# Shaping a minibinder against an OmpA-like domain

The binder covers one face of a target helix and its neighboring loops, a surface where lysine and arginine side chains border a hydrophobic patch. The target is an OmpA-like domain-containing protein from unclassified Elusimicrobiota, and the 75-residue minibinder meets it with its second and third helices.

Target sequence: MRGKLYQWFYFLVVVVFGCACSGSRRSDADREEARRAGLELQSIMDMVVSKQVPAIEFEFDSDKLLEPSFRTLDMVAEILLKHRTLKLTVTGHADDVGAEEYNKKLSLRRAVAVKSYLVLKGVYPDFIRVYGYGKSLLLVNETSDKARALNRRVEFQITTRNWESVY

Starting binder: MEAEEYIEKLKEMLENLDFSDEDEYDEFMDLLEEALDYFGKNREEIPKSDLKEFFELVQEISEEMKKKEKEEAEE

All structures here are modeled, so every binding effect is a prediction rather than a measurement. Each candidate is compared with its parent, the best design so far.

## 1. Y25N and V58A

How do Y25N and V58A affect affinity? Predicted affinity falls sharply. In the parent, Tyr25 on helix 2 rests against target Lys105 and hydrogen-bonds to Arg109, while Val58 on helix 3 grazes target Ser116. The candidate cannot be placed reliably, and neither mutation can be blamed alone.

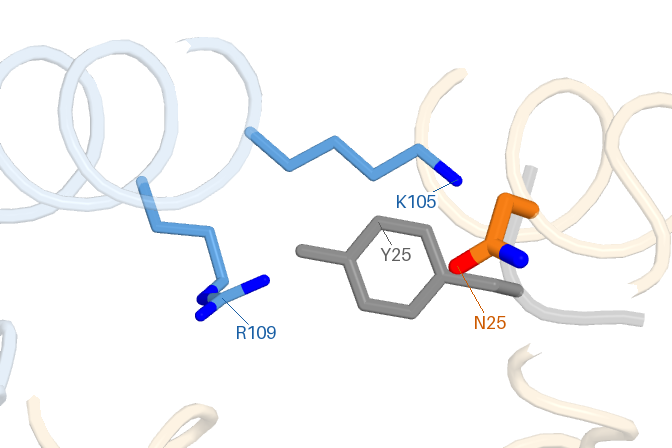
Y25N beside target Lys105 and Arg109, with the old side chain gray, the new one orange and target residues blue. The close-ups each come from a single predicted structure, whose polar contacts are dashed; the text follows the consensus of the predictions, so the two can differ.

## 2. F55L

Is F55L bad news for binding? Yes, predicted binding suffers badly. Phe55 on binder helix 3 lies against target Leu120, and with leucine no dependable binding arrangement emerges. Leucine is also hydrophobic, so the ring's size or shape probably matters.

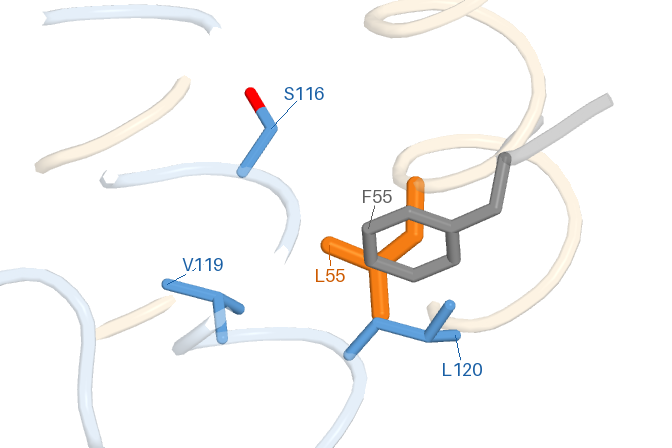
F55L beside target Ser116, Val119 and Leu120.

## 3. E33D

What affinity change is expected for E33D? None to speak of, so the parent stays. Glu33 on helix 2 skims target Leu108, Val112 and Val130. Aspartate forms a salt bridge with target Lys115 while binder Asp37 loses its own, plausibly an even trade.

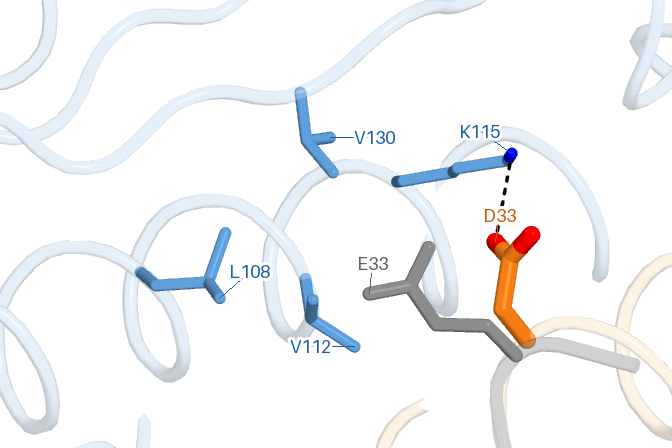
E33D among target Leu108, Val112, Lys115 and Val130.

## 4. L31F

Is the L31F candidate a tighter or looser binder than its parent? Neither; modeled affinity is similar, and the mutation is dropped. Neither side chain at this helix 2 position steadily touches the target. Binder Asp37 loses its bridge to target Lys115, apparently at little cost.

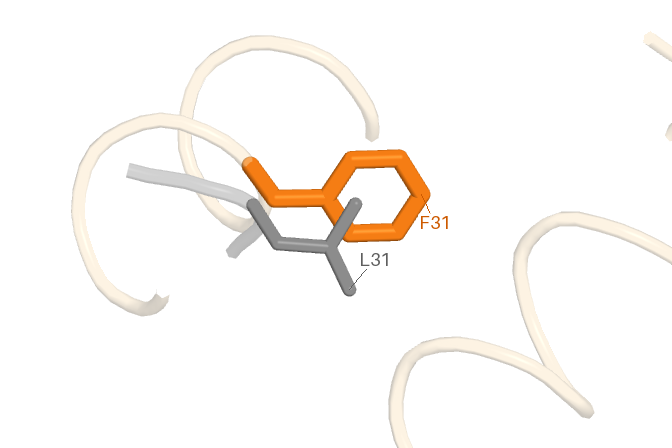
L31F, with no target residue close enough to draw.

## 5. K66Y and E69Q

Do K66Y and E69Q count as a gain of binding? No, they bring a large predicted loss. On the parent's helix 3, Lys66 pairs with target Glu59 and touches target Ser62, while Glu69 pairs with target Arg109 and touches Tyr102. Removing both charges may explain why the candidate has no reliable placement.

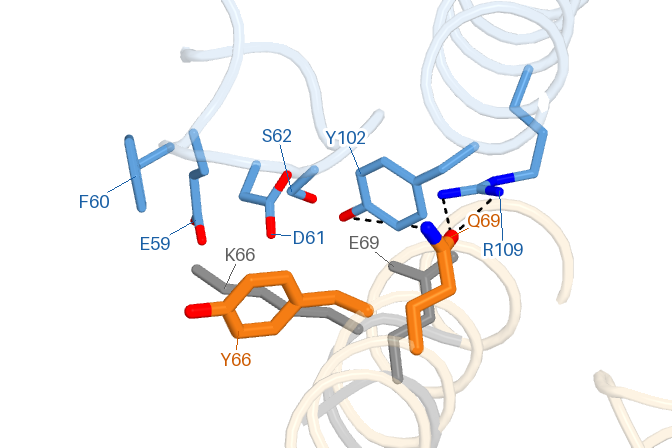
K66Y and E69Q near target Glu59, Ser62, Tyr102 and Arg109.

## 6. R43K

Would the R43K candidate bind more weakly or more strongly? More weakly, by prediction. Arg43 on helix 2 hydrogen-bonds to the target backbone at Val119 and Leu120; lysine keeps only the Leu120 bond. The charge is unchanged, so arginine's broader set of donors probably suits this spot better.

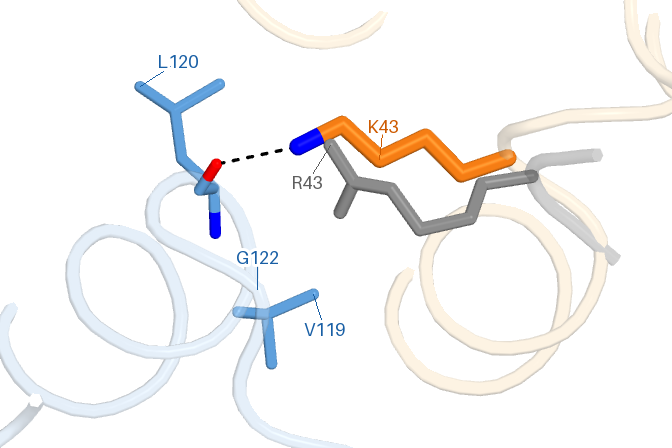
R43K beside target Val119, Leu120 and Gly122.

## 7. L36E, K41Y and E69M

What do L36E, K41Y and E69M do to affinity? Computed affinity drops steeply. Binder Leu36 normally covers target Lys115, Ser116 and Val119, while binder Lys41 and Glu69 pair with target Asp126 and Arg109, respectively. The candidate's position is uncertain, perhaps because it puts a charge into a packing contact and removes both salt bridges.

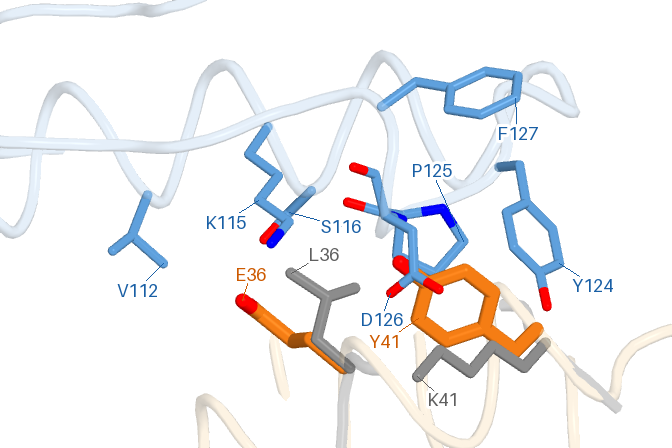
L36E and K41Y laid onto the parent's pose, near target Lys115, Ser116, Tyr124, Pro125 and Asp126.

## 8. A35S and I61M

Are A35S and I61M bad news for binding? No, predicted binding rises, and this candidate becomes the parent. Neither position, on helices 2 and 3 respectively, holds a steady target contact before or after. Elsewhere, binder Ser62 meets target Asp63, while binder Asp37 and Lys66 let go of target Lys115 and Ser62. These shifts do not clearly explain the gain.

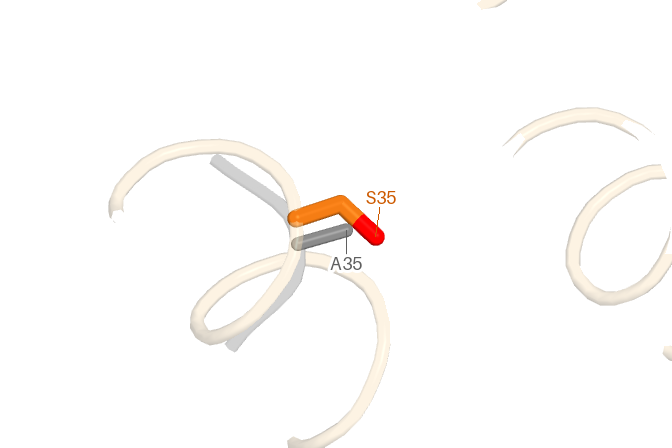
A35S, with no target residue close enough to draw.

## 9. G40V and F55V

What affinity change is expected from G40V with F55V? A large decrease. In the parent, Gly40 on helix 2 brushes target Val119, Tyr124 and Pro125, and Phe55 presses against target Val119 and Leu120. No trustworthy complex emerges. Losing the ring could suffice, as with F55L, though Val40 might also crowd the interface.

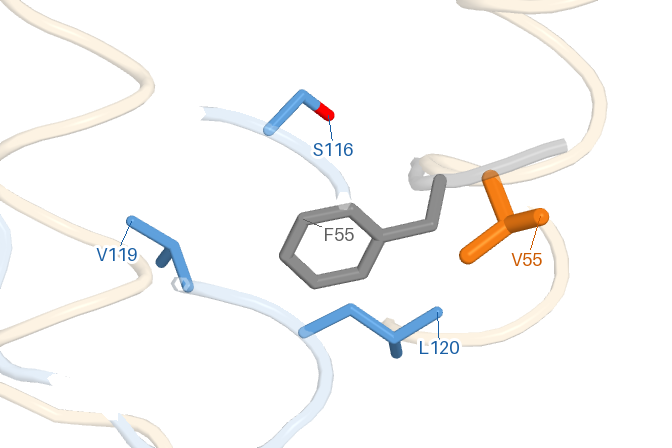
F55V laid onto the parent's pose, beside target Ser116, Val119 and Leu120.

## 10. E22F

Does E22F make a tighter or looser binder? Looser, in the model. Glu22 on helix 2 sits near like-charged target Glu101 but forms a salt bridge with Lys105. Phenylalanine touches both without pairing charges, and binder Tyr25 loses its hydrogen bond to target Arg109. The new contacts apparently fail to repay those losses.

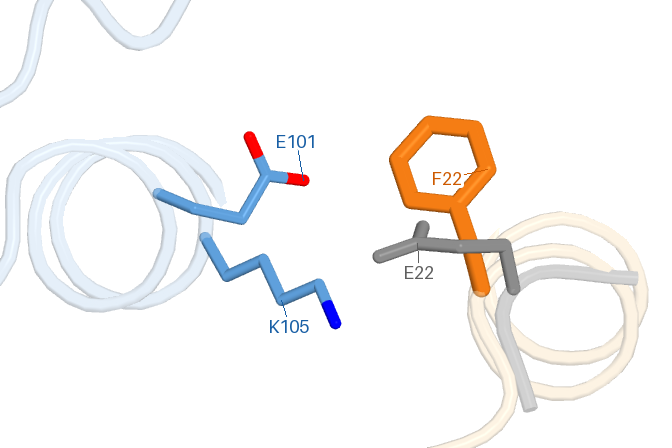
E22F beside target Glu101 and Lys105.

## 11. E60S

Should E60S be considered a gain-of-binding mutation? Yes, it gains predicted binding and is carried forward. Position 60 on helix 3 has no steady target contact either way, so the effect is probably indirect. Binder Phe55 trades target Val119 for Phe70 and Ser116, and binder Arg43 reaches target Gly122, although binder Glu63 loses its bridge to target Lys64.

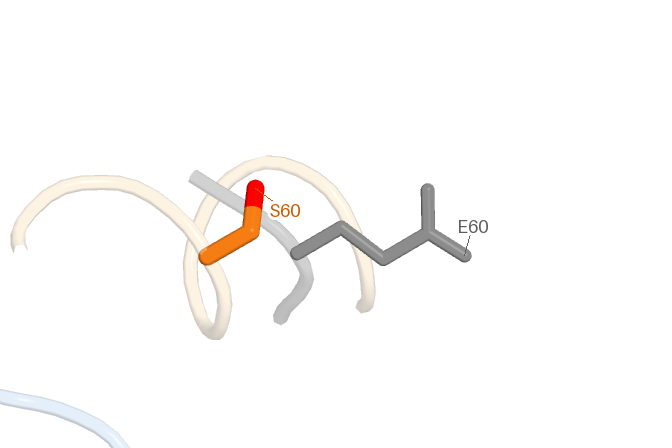
E60S, with no target residue close enough to draw.

## 12. Q59R and M65Q

Would Q59R with M65Q make binding weaker or stronger? Far weaker, by prediction. On the parent's helix 3, Gln59 touches target Lys64 and hydrogen-bonds to the Leu65 backbone, while Met65 lies against target Arg109. The candidate finds no convincing placement. Arginine near target Lys64 may be repelled, but its effect is not isolated.

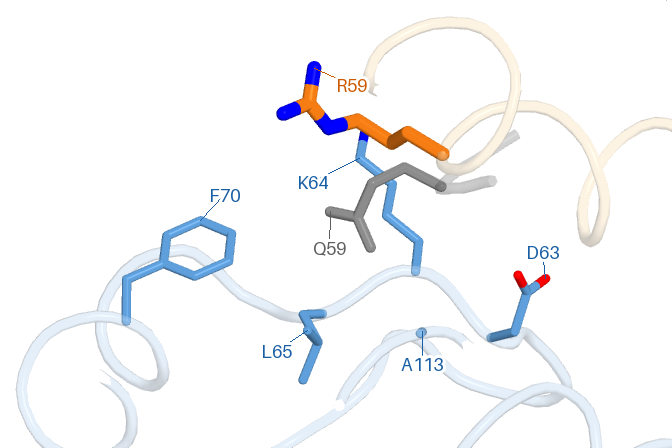
Q59R laid onto the parent's pose, near target Asp63, Lys64 and Leu65.

## 13. Y25F, L36I and V58T

How does affinity respond to Y25F, L36I and V58T? It is predicted to decrease. Binder Phe25 still touches target Arg109 but cannot hydrogen-bond to it. Ile36 keeps leucine's partners, while Thr58 gains a hydrogen bond to target Ser116 and loses contact with Ala113. The missing tyrosine hydroxyl or altered packing could be responsible.

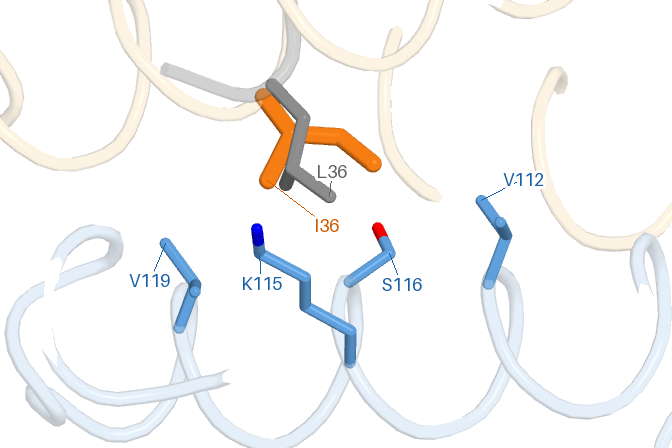
L36I beside target Val112, Lys115, Ser116 and Val119.

## 14. F19Y

Does F19Y spell trouble for binding? No, the prediction is neutral, and the parent stays. This binder loop residue grazes target Lys105, and tyrosine also brushes target Tyr102. The position seems too peripheral for a hydroxyl to matter.

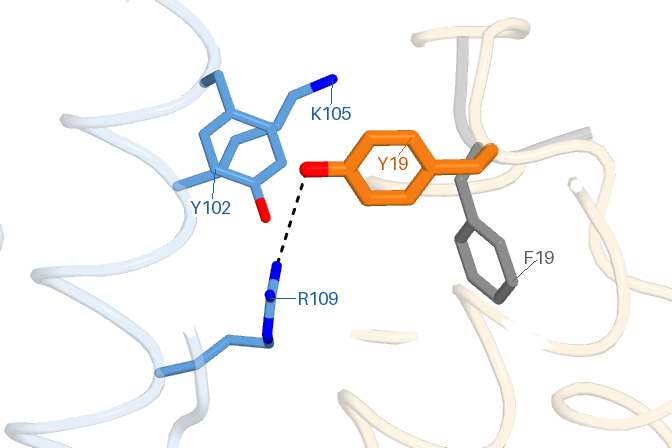
F19Y near target Tyr102, Lys105 and Arg109.

## 15. Y25W, L36V and M65F

What affinity change is expected for Y25W, L36V and M65F? A decrease. Binder Trp25 lies against target Lys105 and Arg109 without tyrosine's hydrogen bond, and the shorter Val36 no longer reaches target Val119. Phe65 touches target Arg109 as methionine does. Either lost contact could contribute.

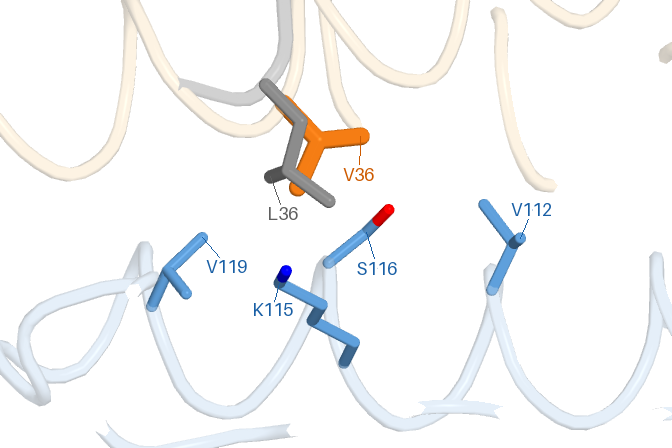
L36V beside target Val112, Lys115, Ser116 and Val119.

## 16. D23S, Y25E and M65E

Do D23S, Y25E and M65E tighten or loosen binding? Neither; predicted affinity roughly matches the parent, which is kept. Binder position 23 makes no steady contact either way. Glu25 replaces a hydrogen bond to target Arg109 with a salt bridge, and Glu65 goes beyond methionine's packing to pair with target Lys105 and Arg109. Losses elsewhere, including binder Glu22's bridge to Lys105, may cancel the benefit.

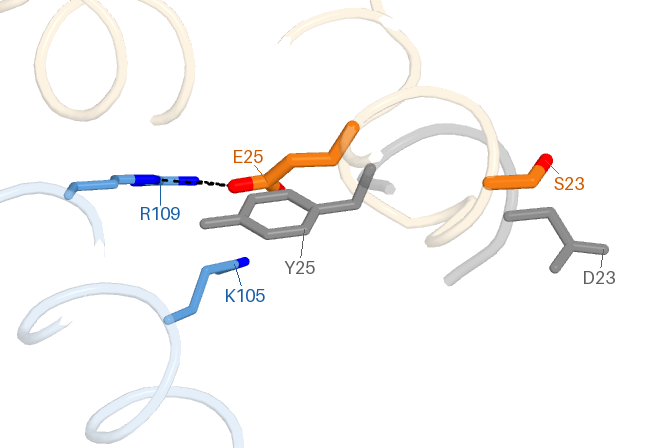
D23S and Y25E with target Lys105 and Arg109.

## 17. E33M, L51R and M65E

Do E33M, L51R and M65E amount to a gain of binding? Yes, predicted binding improves, and all three are kept. Where binder Glu33 only skims target Lys115, Met33 settles against hydrophobic target Val112. Glu65 turns packing against target Arg109 into a salt bridge, while position 51 on helix 3 grazes target Leu120 before and after. Both new contacts make chemical sense, but the credit cannot be divided.

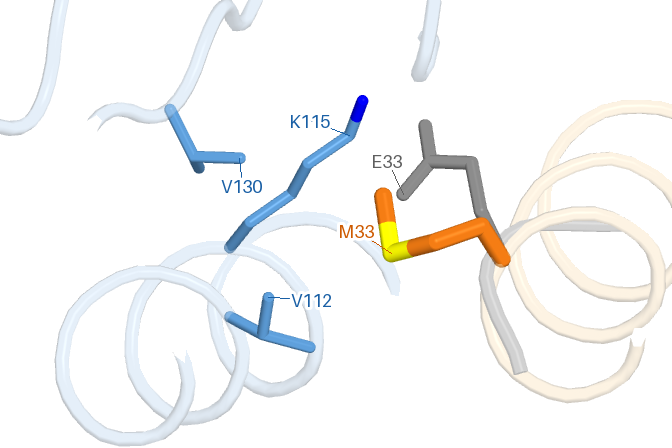
E33M beside target Val112, Lys115 and Val130.

## What this target wants

The best design is candidate 17, which carries E33M, A35S, L51R, E60S, I61M and M65E. It has a confidently modeled interface and is predicted to bind far better than the start.

Final binder: MEAEEYIEKLKEMLENLDFSDEDEYDEFMDLLMESLDYFGKNREEIPKSDRKEFFELVQSMSEEEKKKEKEEAEE

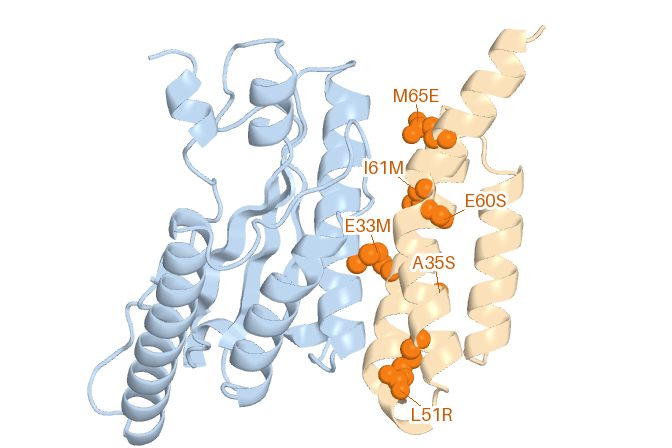
The final complex, with the target pale blue, the binder pale orange and side chains that differ from the start as orange spheres.

The predictions favor phenylalanine at binder position 55, which ends up among target Leu65, Phe70, Ser116, Tyr117 and Leu120. Binder Met33, Leu36 and Val58 extend the hydrophobic cover along the target helix, though their support comes from combined mutations.

Around that patch, the models favor specific polar partners. Binder Glu22, Tyr25 and Glu65 offer acidic or hydrogen-bonding groups to target Lys105 and Arg109. Binder Lys41 pairs with target Asp126, and binder Arg43, Gln59, Ser62 and Lys66 hydrogen-bond to the target backbone. Positions without direct contact also deserve attention, as E60S shows.

The predictions argue against shrinking binder Phe55, swapping Arg43 for lysine, or giving up polar bonds to target Lys105 and Arg109 for packing alone.